A binder facing exposed β-strands has a mixed chemical problem to solve: it must cover greasy side chains while supplying partners for the backbone groups and charges beside them. The target here, a DUF971 domain-containing protein from Planctomycetota, offered such a surface to a 77-residue helical minibinder. Nothing was measured in a lab: the structures were predicted, and each effect was judged by a computed score of the interface.

Target sequence: MSNAQVTPIELDLDRTRELRIRWSDGVDSVIGLQALREACPCAECRAIREQREQNPLRVVAAVDRPSDLFTVRDAELVGNYALRIVWADGHATGMYDYPLLRSLGSSKSGGSE

Starting binder sequence: SREMVRRAARNFRRYIKKGKLIQAYNEAMMLAELGLAEEFLRELEKIDDEEVRRLGRNYVKMAIEEERAARAAAAHS

Folding the sequences together gives this model.
């Protein structure tokens, strides 16, 4: 558990299903695209999450989530530190650094043992 | 070396289209380590796919910078 940064050594993005990452420490992560979209770090998405945290009884209807919200149109590596995702609904401001991606993928297969 | 560069360009395109972004970057890094980054970029610019060309320019630049940083770190240690 040293200061060595864990980096992705393999990355496999299924544009309609999930993001899979093999990390340099041998851990495998699987991140569903809905979870990835809901964790978008851009300023707009952070503001939405903060409003939901301040008003936890407010219900945001999931019916406003068409499949384009959770479908990736394009993706690219940014520097050696982040993944940028362009979503099919046009949302393109999400830049996920590797610590964020590592924190999102806590299980090997998207299911429990 | 031309065959190596062409193979890497085919691999890069395939990896990009399959969403294997790190594996695509590793092709660029391999060629940067061999001193073939410019030849690789020229091959990628021939591909009729703007996404592949755009990512090729970005990843070759990243690979050159990372190779340079790795040499500097090795000289320091």
């Amino acid at each position: 558990m040293s200061n060595a940064q864990v980096t992705p050594i393999e990355l496999d993005l299924d544009r309609t299903r999930e993001l899979r990452i093999r990390w340099s420490d041998g851990v495998d992560s699987v991140i569903g695209l809905q979870a990835l979209r809901e964790a978008c770090p851009c300023a707009e998405c952070r503001a939405i999450r903060e409003q939901r945290e301040q008003n936890p009884l407010r219900v945001v209807a999931a019916v406003d989530r068409p499949s384009d919200l959770f479908t990736v149109r394009d993706a690219e590596l940014v520097g050696n530190y982040a993944l940028r995702i362009v979503w099919a609904d046009g949302h393109a401001t999400g830049m996920y650094d590797y610590p964020l991606l590592r924190s999102l993928g806590s299980s090997k297969s998207g299911g429990s043992e | 070396s031309r065959e190596m560069v062409r193979r890497a360009a085919r691999n890069f395109r395939r990896y990009i289209k399959k969403g294997k972004l790190i594996q695509a970057y590793n092709e660029a890094m391999m060629l940067a380590e061999l001193g073939l980054a410019e030849e690789f970029l020229r091959e990628l610019e021939k591909i009729d796919d703007e996404e592949v060309r755009r990512l090729g320019r970005n990843y070759v630049k990243m690979a050159i910078e990372e190779e340079r940083a790795a040499r500097a770190a090795a000289a320091h240690s």

The site centred on two target segments, P8 to R15 and D74 to G79. The binder met them with a loop leading into helix 2, and with helix 4. Every substitution below was made in the binder, and each variant was compared with the current lead, initially the starting design.

Y25F+L55Y was less likely to bind, by the model. Binder Y25 had packed against target L77, while L55 only grazed target A75 and E76. No reliable pose emerged, so the lost hydroxyl at 25 and the added bulk at 55 remained equally possible causes.

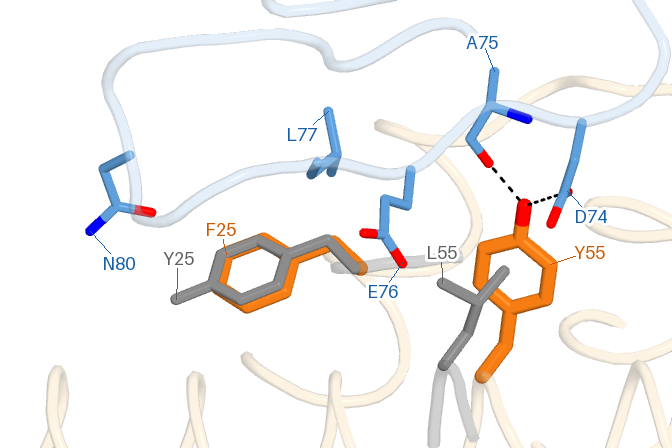
Y25F and L55Y near target A75, E76 and L77, with old side chains gray, new ones orange and target residues blue. In every panel, a dashed line is a polar contact in that particular model; the discussion ignores those that don't recur across predictions.

L21F+I22L+Q23N+E51Q gave a large predicted loss. Binder L21 and I22 had together covered target P8 to L11 and A75 to L77, Q23 had hydrogen-bonded to the target L11 backbone, and E51 had formed a salt bridge with target R15. With all of these altered, the model could not place the binder confidently.

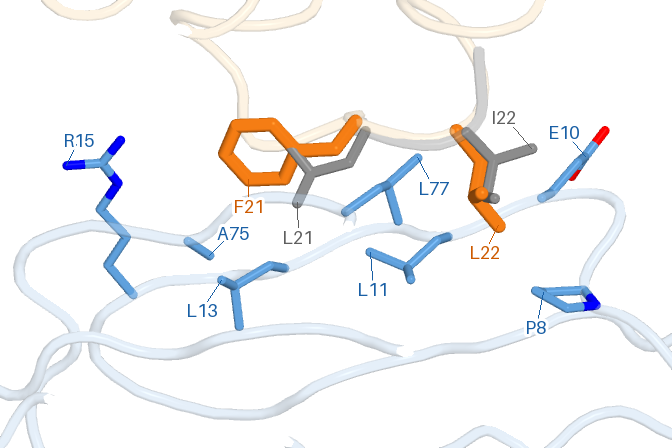
L21F and I22L, overlaid on the earlier pose, near target P8, L11 and L77.

K20S+A69E was predicted to boost binding and became the current lead. Binder K20 had packed against target D12 and formed a salt bridge with it; serine made a hydrogen bond instead. Binder Q23 now bonded to D12 too, and L21 paired its backbone with target L11. A small residue may have let the loop settle closer, although A69E, with no lasting target contact, could also have contributed.

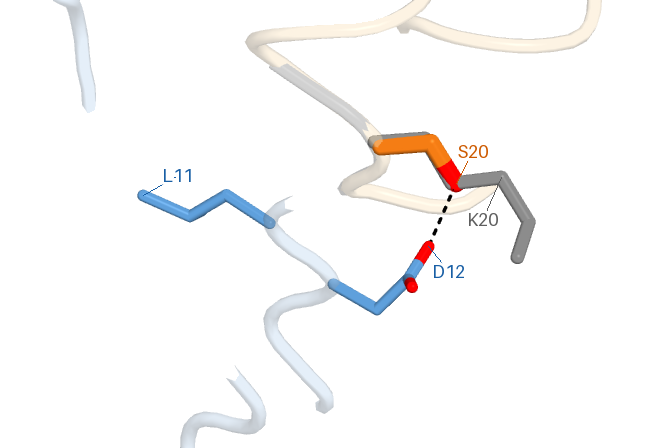
K20S beside target L11 and D12.

I22Y+Q23N was far inferior by the score, with no dependable pose. Binder I22 had nestled among target P8 to L11 and L77, where tyrosine may have been too large. Asparagine kept the amide of Q23 but was one carbon shorter, perhaps too short to reach both the target L11 backbone and D12.

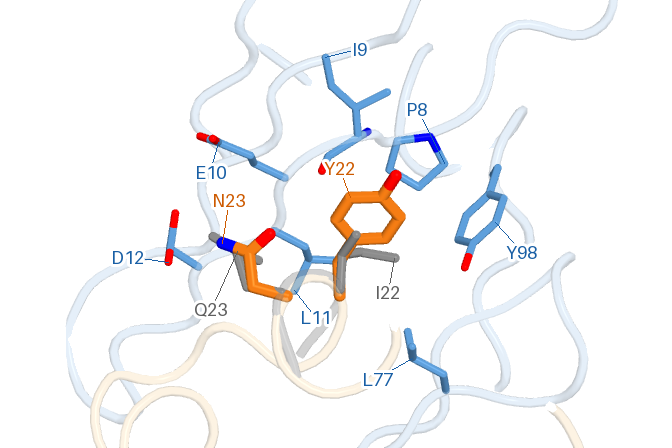
I22Y and Q23N, overlaid on the earlier pose, with target P8 to D12 and L77.

Q23H+N26L was predicted to diminish binding sharply. Binder N26 had hardly met target I9, whereas Q23 had held two target residues through hydrogen bonds. Histidine can make such bonds, but its rigid ring may not have matched the geometry; no trustworthy pose was available to check.

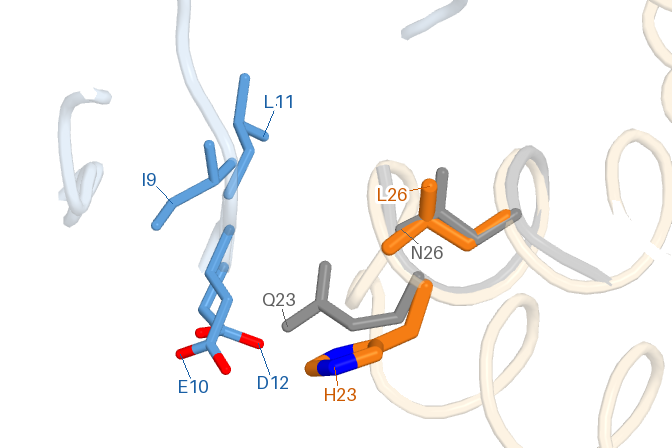
Q23H and N26L, overlaid on the earlier pose, along target I9 to D12.

I22F+M62E was much less likely to bind, by the model, and its placement was uncertain. An aromatic ring again replaced the compact binder I22. Meanwhile M62, which had rested on target G79, became a carboxylate, a costly group to shield from water.

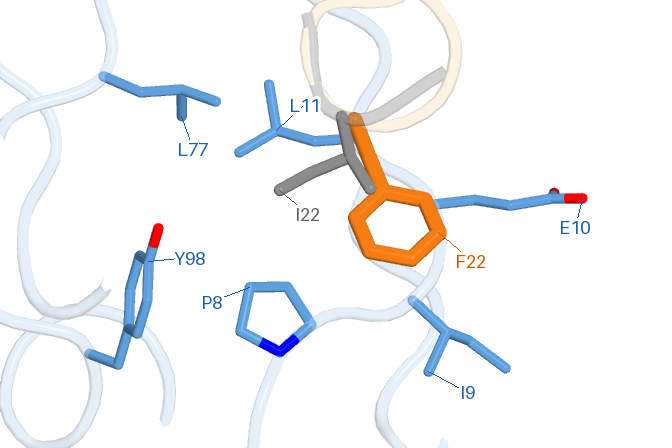
I22F, overlaid on the earlier pose, among target P8, L11, L77 and Y98.

K18Y+M62Q also brought a large predicted loss. Binder K18 had only brushed target L13, and M62 had covered target G79. Glycine leaves backbone exposed for a flexible, nonpolar side chain to lie against, and glutamine may have suited this less well, but the pose was too uncertain to tell.

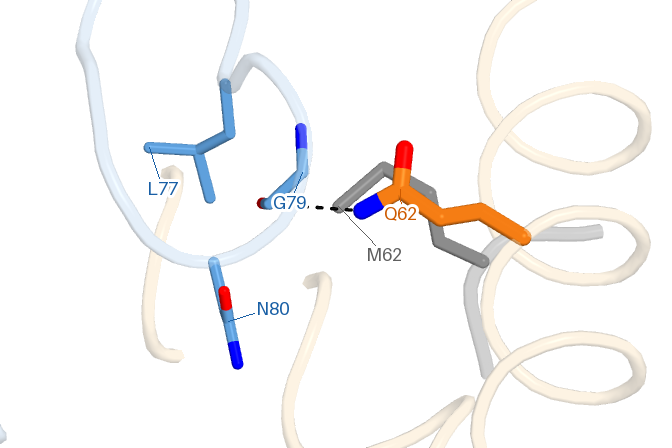
M62Q near target L77, G79 and N80.

V5I+L21Y+Q23I+R54K scored as far inferior and could not be docked with confidence. Binder V5 had no stable target contact, but L21 had packed on target L11, A75 and L77, and R54 had formed salt bridges with target D74 and E76. Lysine kept the charge without arginine's broad bonding group, tyrosine added bulk, and isoleucine removed the amide at 23.

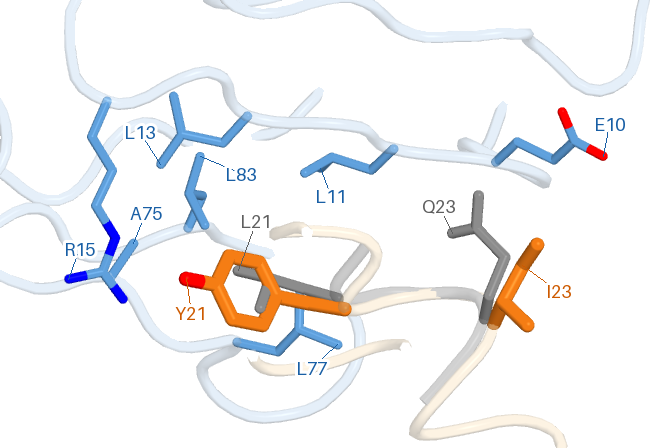
L21Y and Q23I, overlaid on the earlier pose, near target E10, L11, A75 and L77.

For Q23L+E51K+Y59N+E66D, the predicted loss was large and the pose unresolved. Leucine could not replace the side-chain hydrogen bonds of binder Q23, and E51K put a positive charge where target R15 had found a negative partner. Binder Y59 had both packed on target L77 and bonded to its backbone, while E66 had merely skimmed target N80.

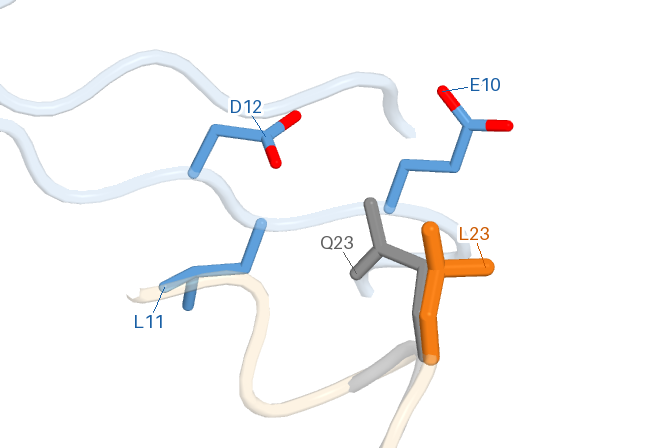
Q23L, overlaid on the earlier pose, beside target E10, L11 and D12.

Q23F+Y59N was far less likely to bind, by the model, which found no convincing arrangement. Phenylalanine offered no polar group to target L11 or D12, and asparagine lacked tyrosine's reach and broad face for target L77. Hydrogen bonds to both segments were probably at stake.

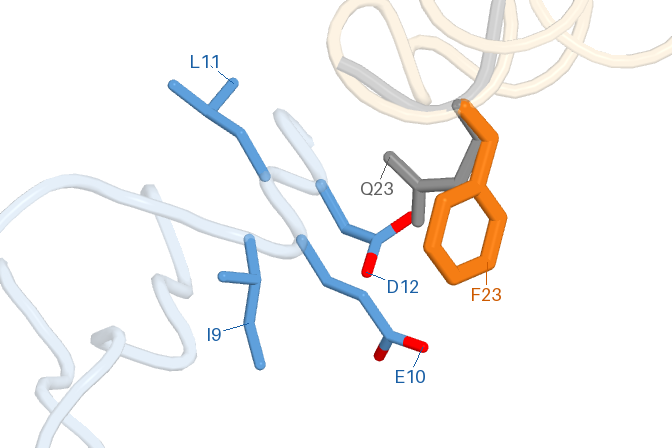
Q23F, overlaid on the earlier pose, along target I9 to D12.

L34E+N58K produced a large predicted gain and took over as the current lead. Binder N58 had scarcely reached target E76. Lysine packed against E76, formed a salt bridge with it and hydrogen-bonded to the target L77 backbone, despite the like charge of target R84 nearby. Its length and charge offered a plausible explanation, though L34E, which had no steady contact before or after, was not tested separately.

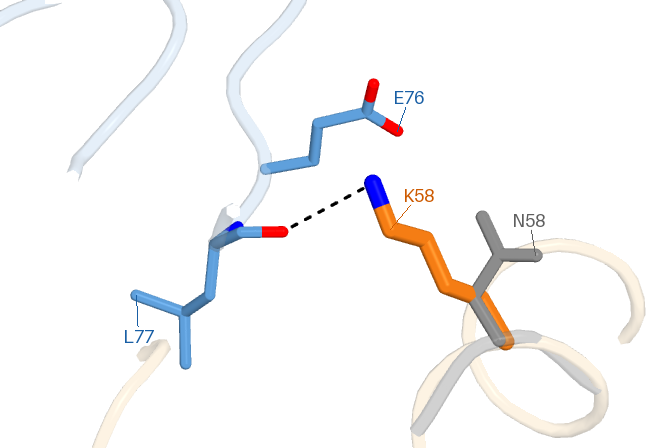
N58K with target E76 and L77.

K18M+L21I+N26F+Y59L was predicted to diminish binding greatly, leaving no firm pose. Binder K18 and N26 had been marginal contacts. Isoleucine at 21 moved the side-chain branch nearer the backbone, possibly spoiling the fit against target L11 and A75 to L77, while leucine at 59 had no hydroxyl for the target L77 backbone.

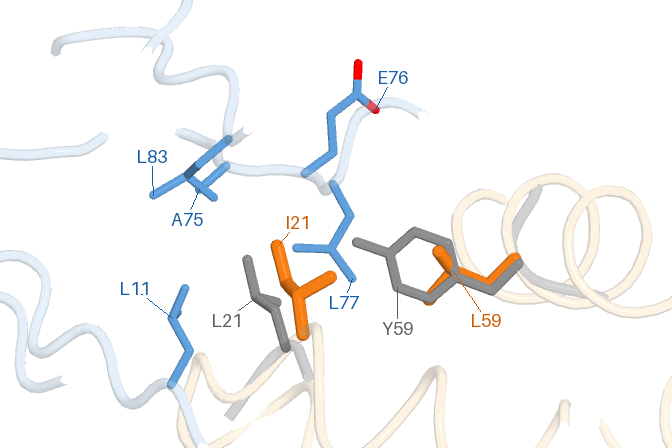
L21I and Y59L, overlaid on the earlier pose, near target L11, A75 and L77.

Y59R+M62I was far inferior by the score. Arginine can donate hydrogen bonds, but it may have covered target L77 less well than binder Y59 had. Branched isoleucine might also have missed target G79, where methionine had lain. Without a reliable pose, both ideas stayed conjectures.

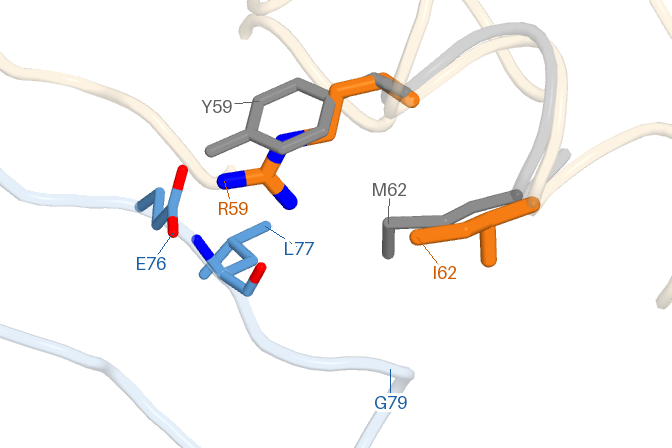
Y59R and M62I, overlaid on the earlier pose, near target L77 and G79.

With Y25M+Y59L, binding became much less likely by the model, and the pose was in doubt. Both binder tyrosines had packed against target L77. Their replacements were hydrophobic, which suggested that nonpolar character alone was insufficient and that ring shape or a hydroxyl mattered at one position at least.

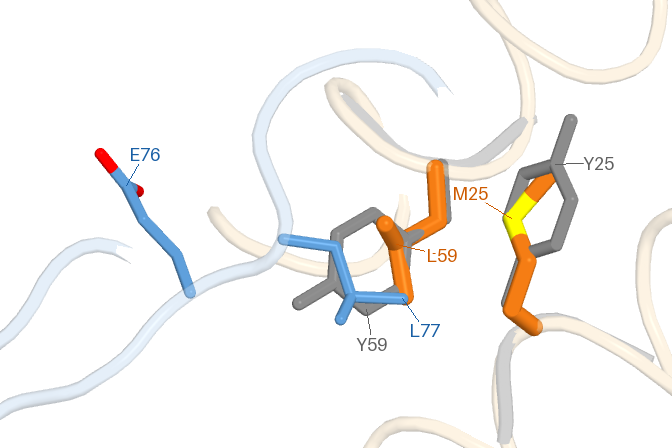
Y25M and Y59L, overlaid on the earlier pose, beside target E76 and L77.

L21F+Q23V led to a large predicted loss and no credible complex. Phenylalanine may have crowded the space that binder L21 filled between target L11 and L77. Valine could offer no side-chain hydrogen bonds in place of those from Q23 to target L11 and D12.

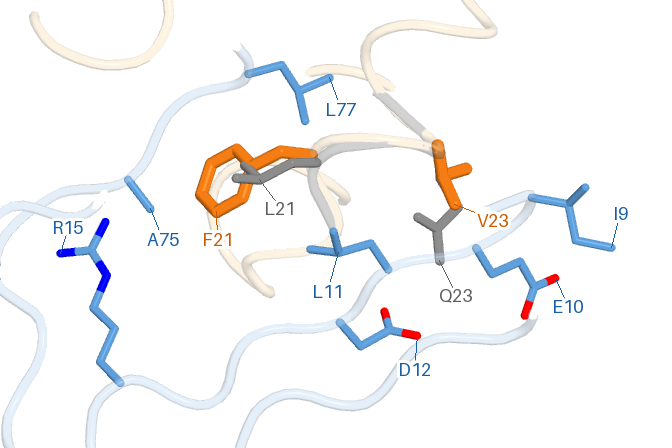
L21F and Q23V, overlaid on the earlier pose, near target L11, D12 and L77.

Q23H+R54L was predicted to weaken binding severely, again without a settled pose. Leucine could not preserve the salt bridge from binder R54 to target E76. Histidine at 23 had now accompanied a large loss with two different partners, which cast suspicion on it without isolating its effect.

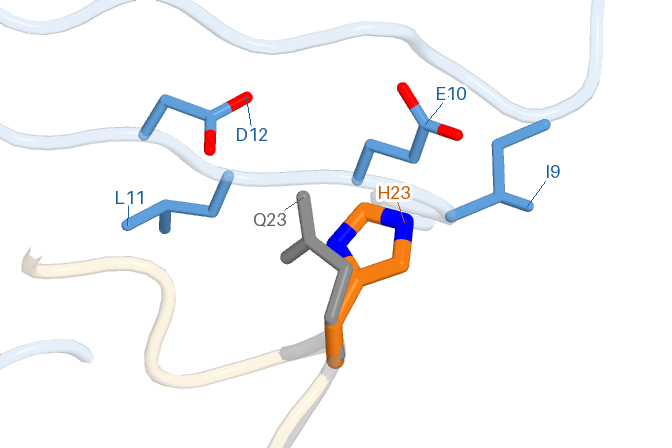
Q23H, overlaid on the earlier pose, along target I9 to D12.

By the score, R54Q+Y59L was far inferior, and the binder's position was unclear. Glutamine removed a positive charge facing target E76, and leucine removed a hydrogen-bonding group beside target L77. Helix 4 thus probably lost two neighbouring holds on one strand.

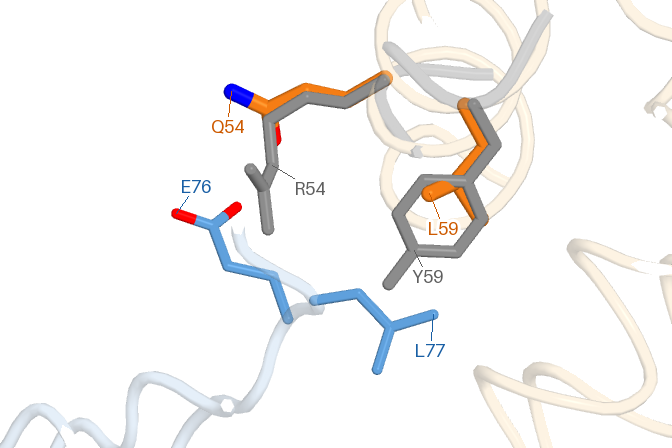
R54Q and Y59L, overlaid on the earlier pose, beside target E76 and L77.

L21R+E51V+L55I+K58R gave a large predicted loss, with no secure placement. Arginine at 21 brought charge into a mainly hydrophobic contact, and valine at 51 could not pair with target R15. The milder changes, at the lightly touching binder L55 and at K58, the partner of target E76, could not be judged separately.

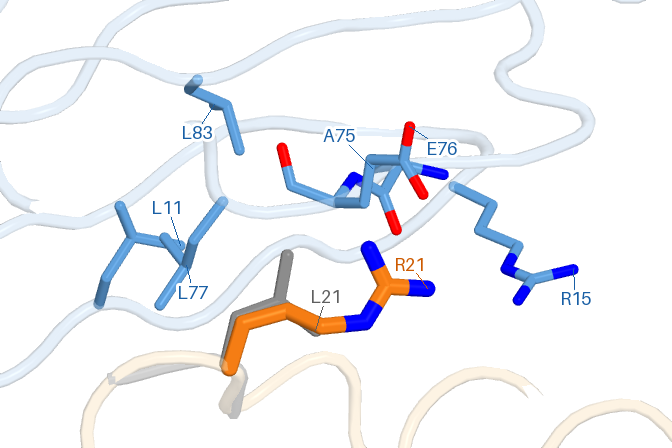
L21R, overlaid on the earlier pose, among target L11, R15, A75 and L77.

R6K+M29K+E33K+R53K was superior by the score and became the current lead. None of these binder positions held a steady target contact before or after, so the contacts did not explain the gain. A more positive binder might have suited the site's acidic residues.

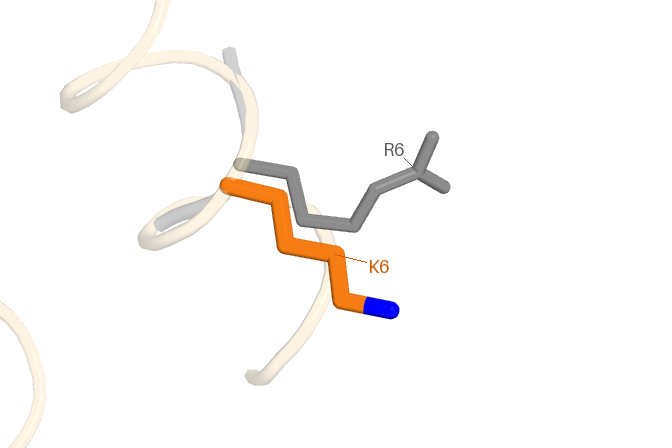
R6K, with no target residue close enough to be drawn.

That variant was the best overall, carrying K20S+A69E, L34E+N58K and R6K+M29K+E33K+R53K. It was far superior to the start by the score, and its interface was predicted with confidence.

Final binder sequence: SREMVKRAARNFRRYIKKGSLIQAYNEAKMLAKEGLAEEFLRELEKIDDEEVKRLGRKYVKMAIEEEREARAAAAHS

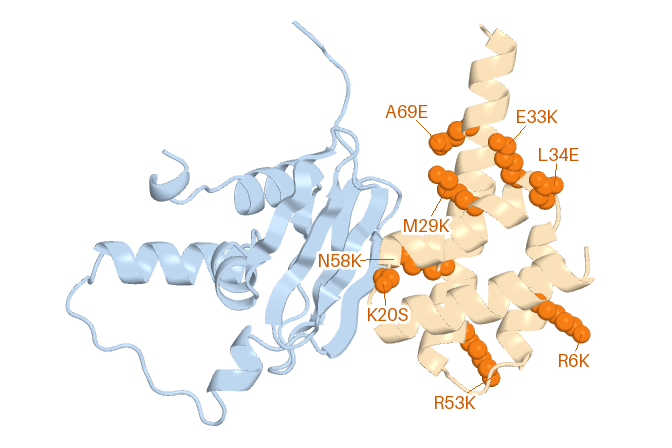
The final complex, with the target pale blue, the binder pale orange and side chains that differ from the start as orange spheres.

The predictions favored a binder with medium-sized aliphatic residues, L21 and I22, over target L11 and L77, along with Y25 and Y59 against L77 and the flexible M62 on target G79. Along the first target segment, they favored backbone pairing by binder G19 and L21, a small hydrogen-bonding S20 for target D12, and Q23 reaching both D12 and the L11 backbone. Charges were matched by binder E51 opposite target R15, and by the long, positive R54 and K58 opposite target E76, with K58 and Y59 also bonding to the L77 backbone.

They disfavored variants with aromatic rings or altered branching at binder 21 and 22, charge at 21, polar residues at 62, or any tested replacement of Q23, Y25, E51, R54 or Y59. Because substitutions always came in groups, these preferences remained inferences, best supported where a position recurred with different partners, as 21, 23 and 59 did.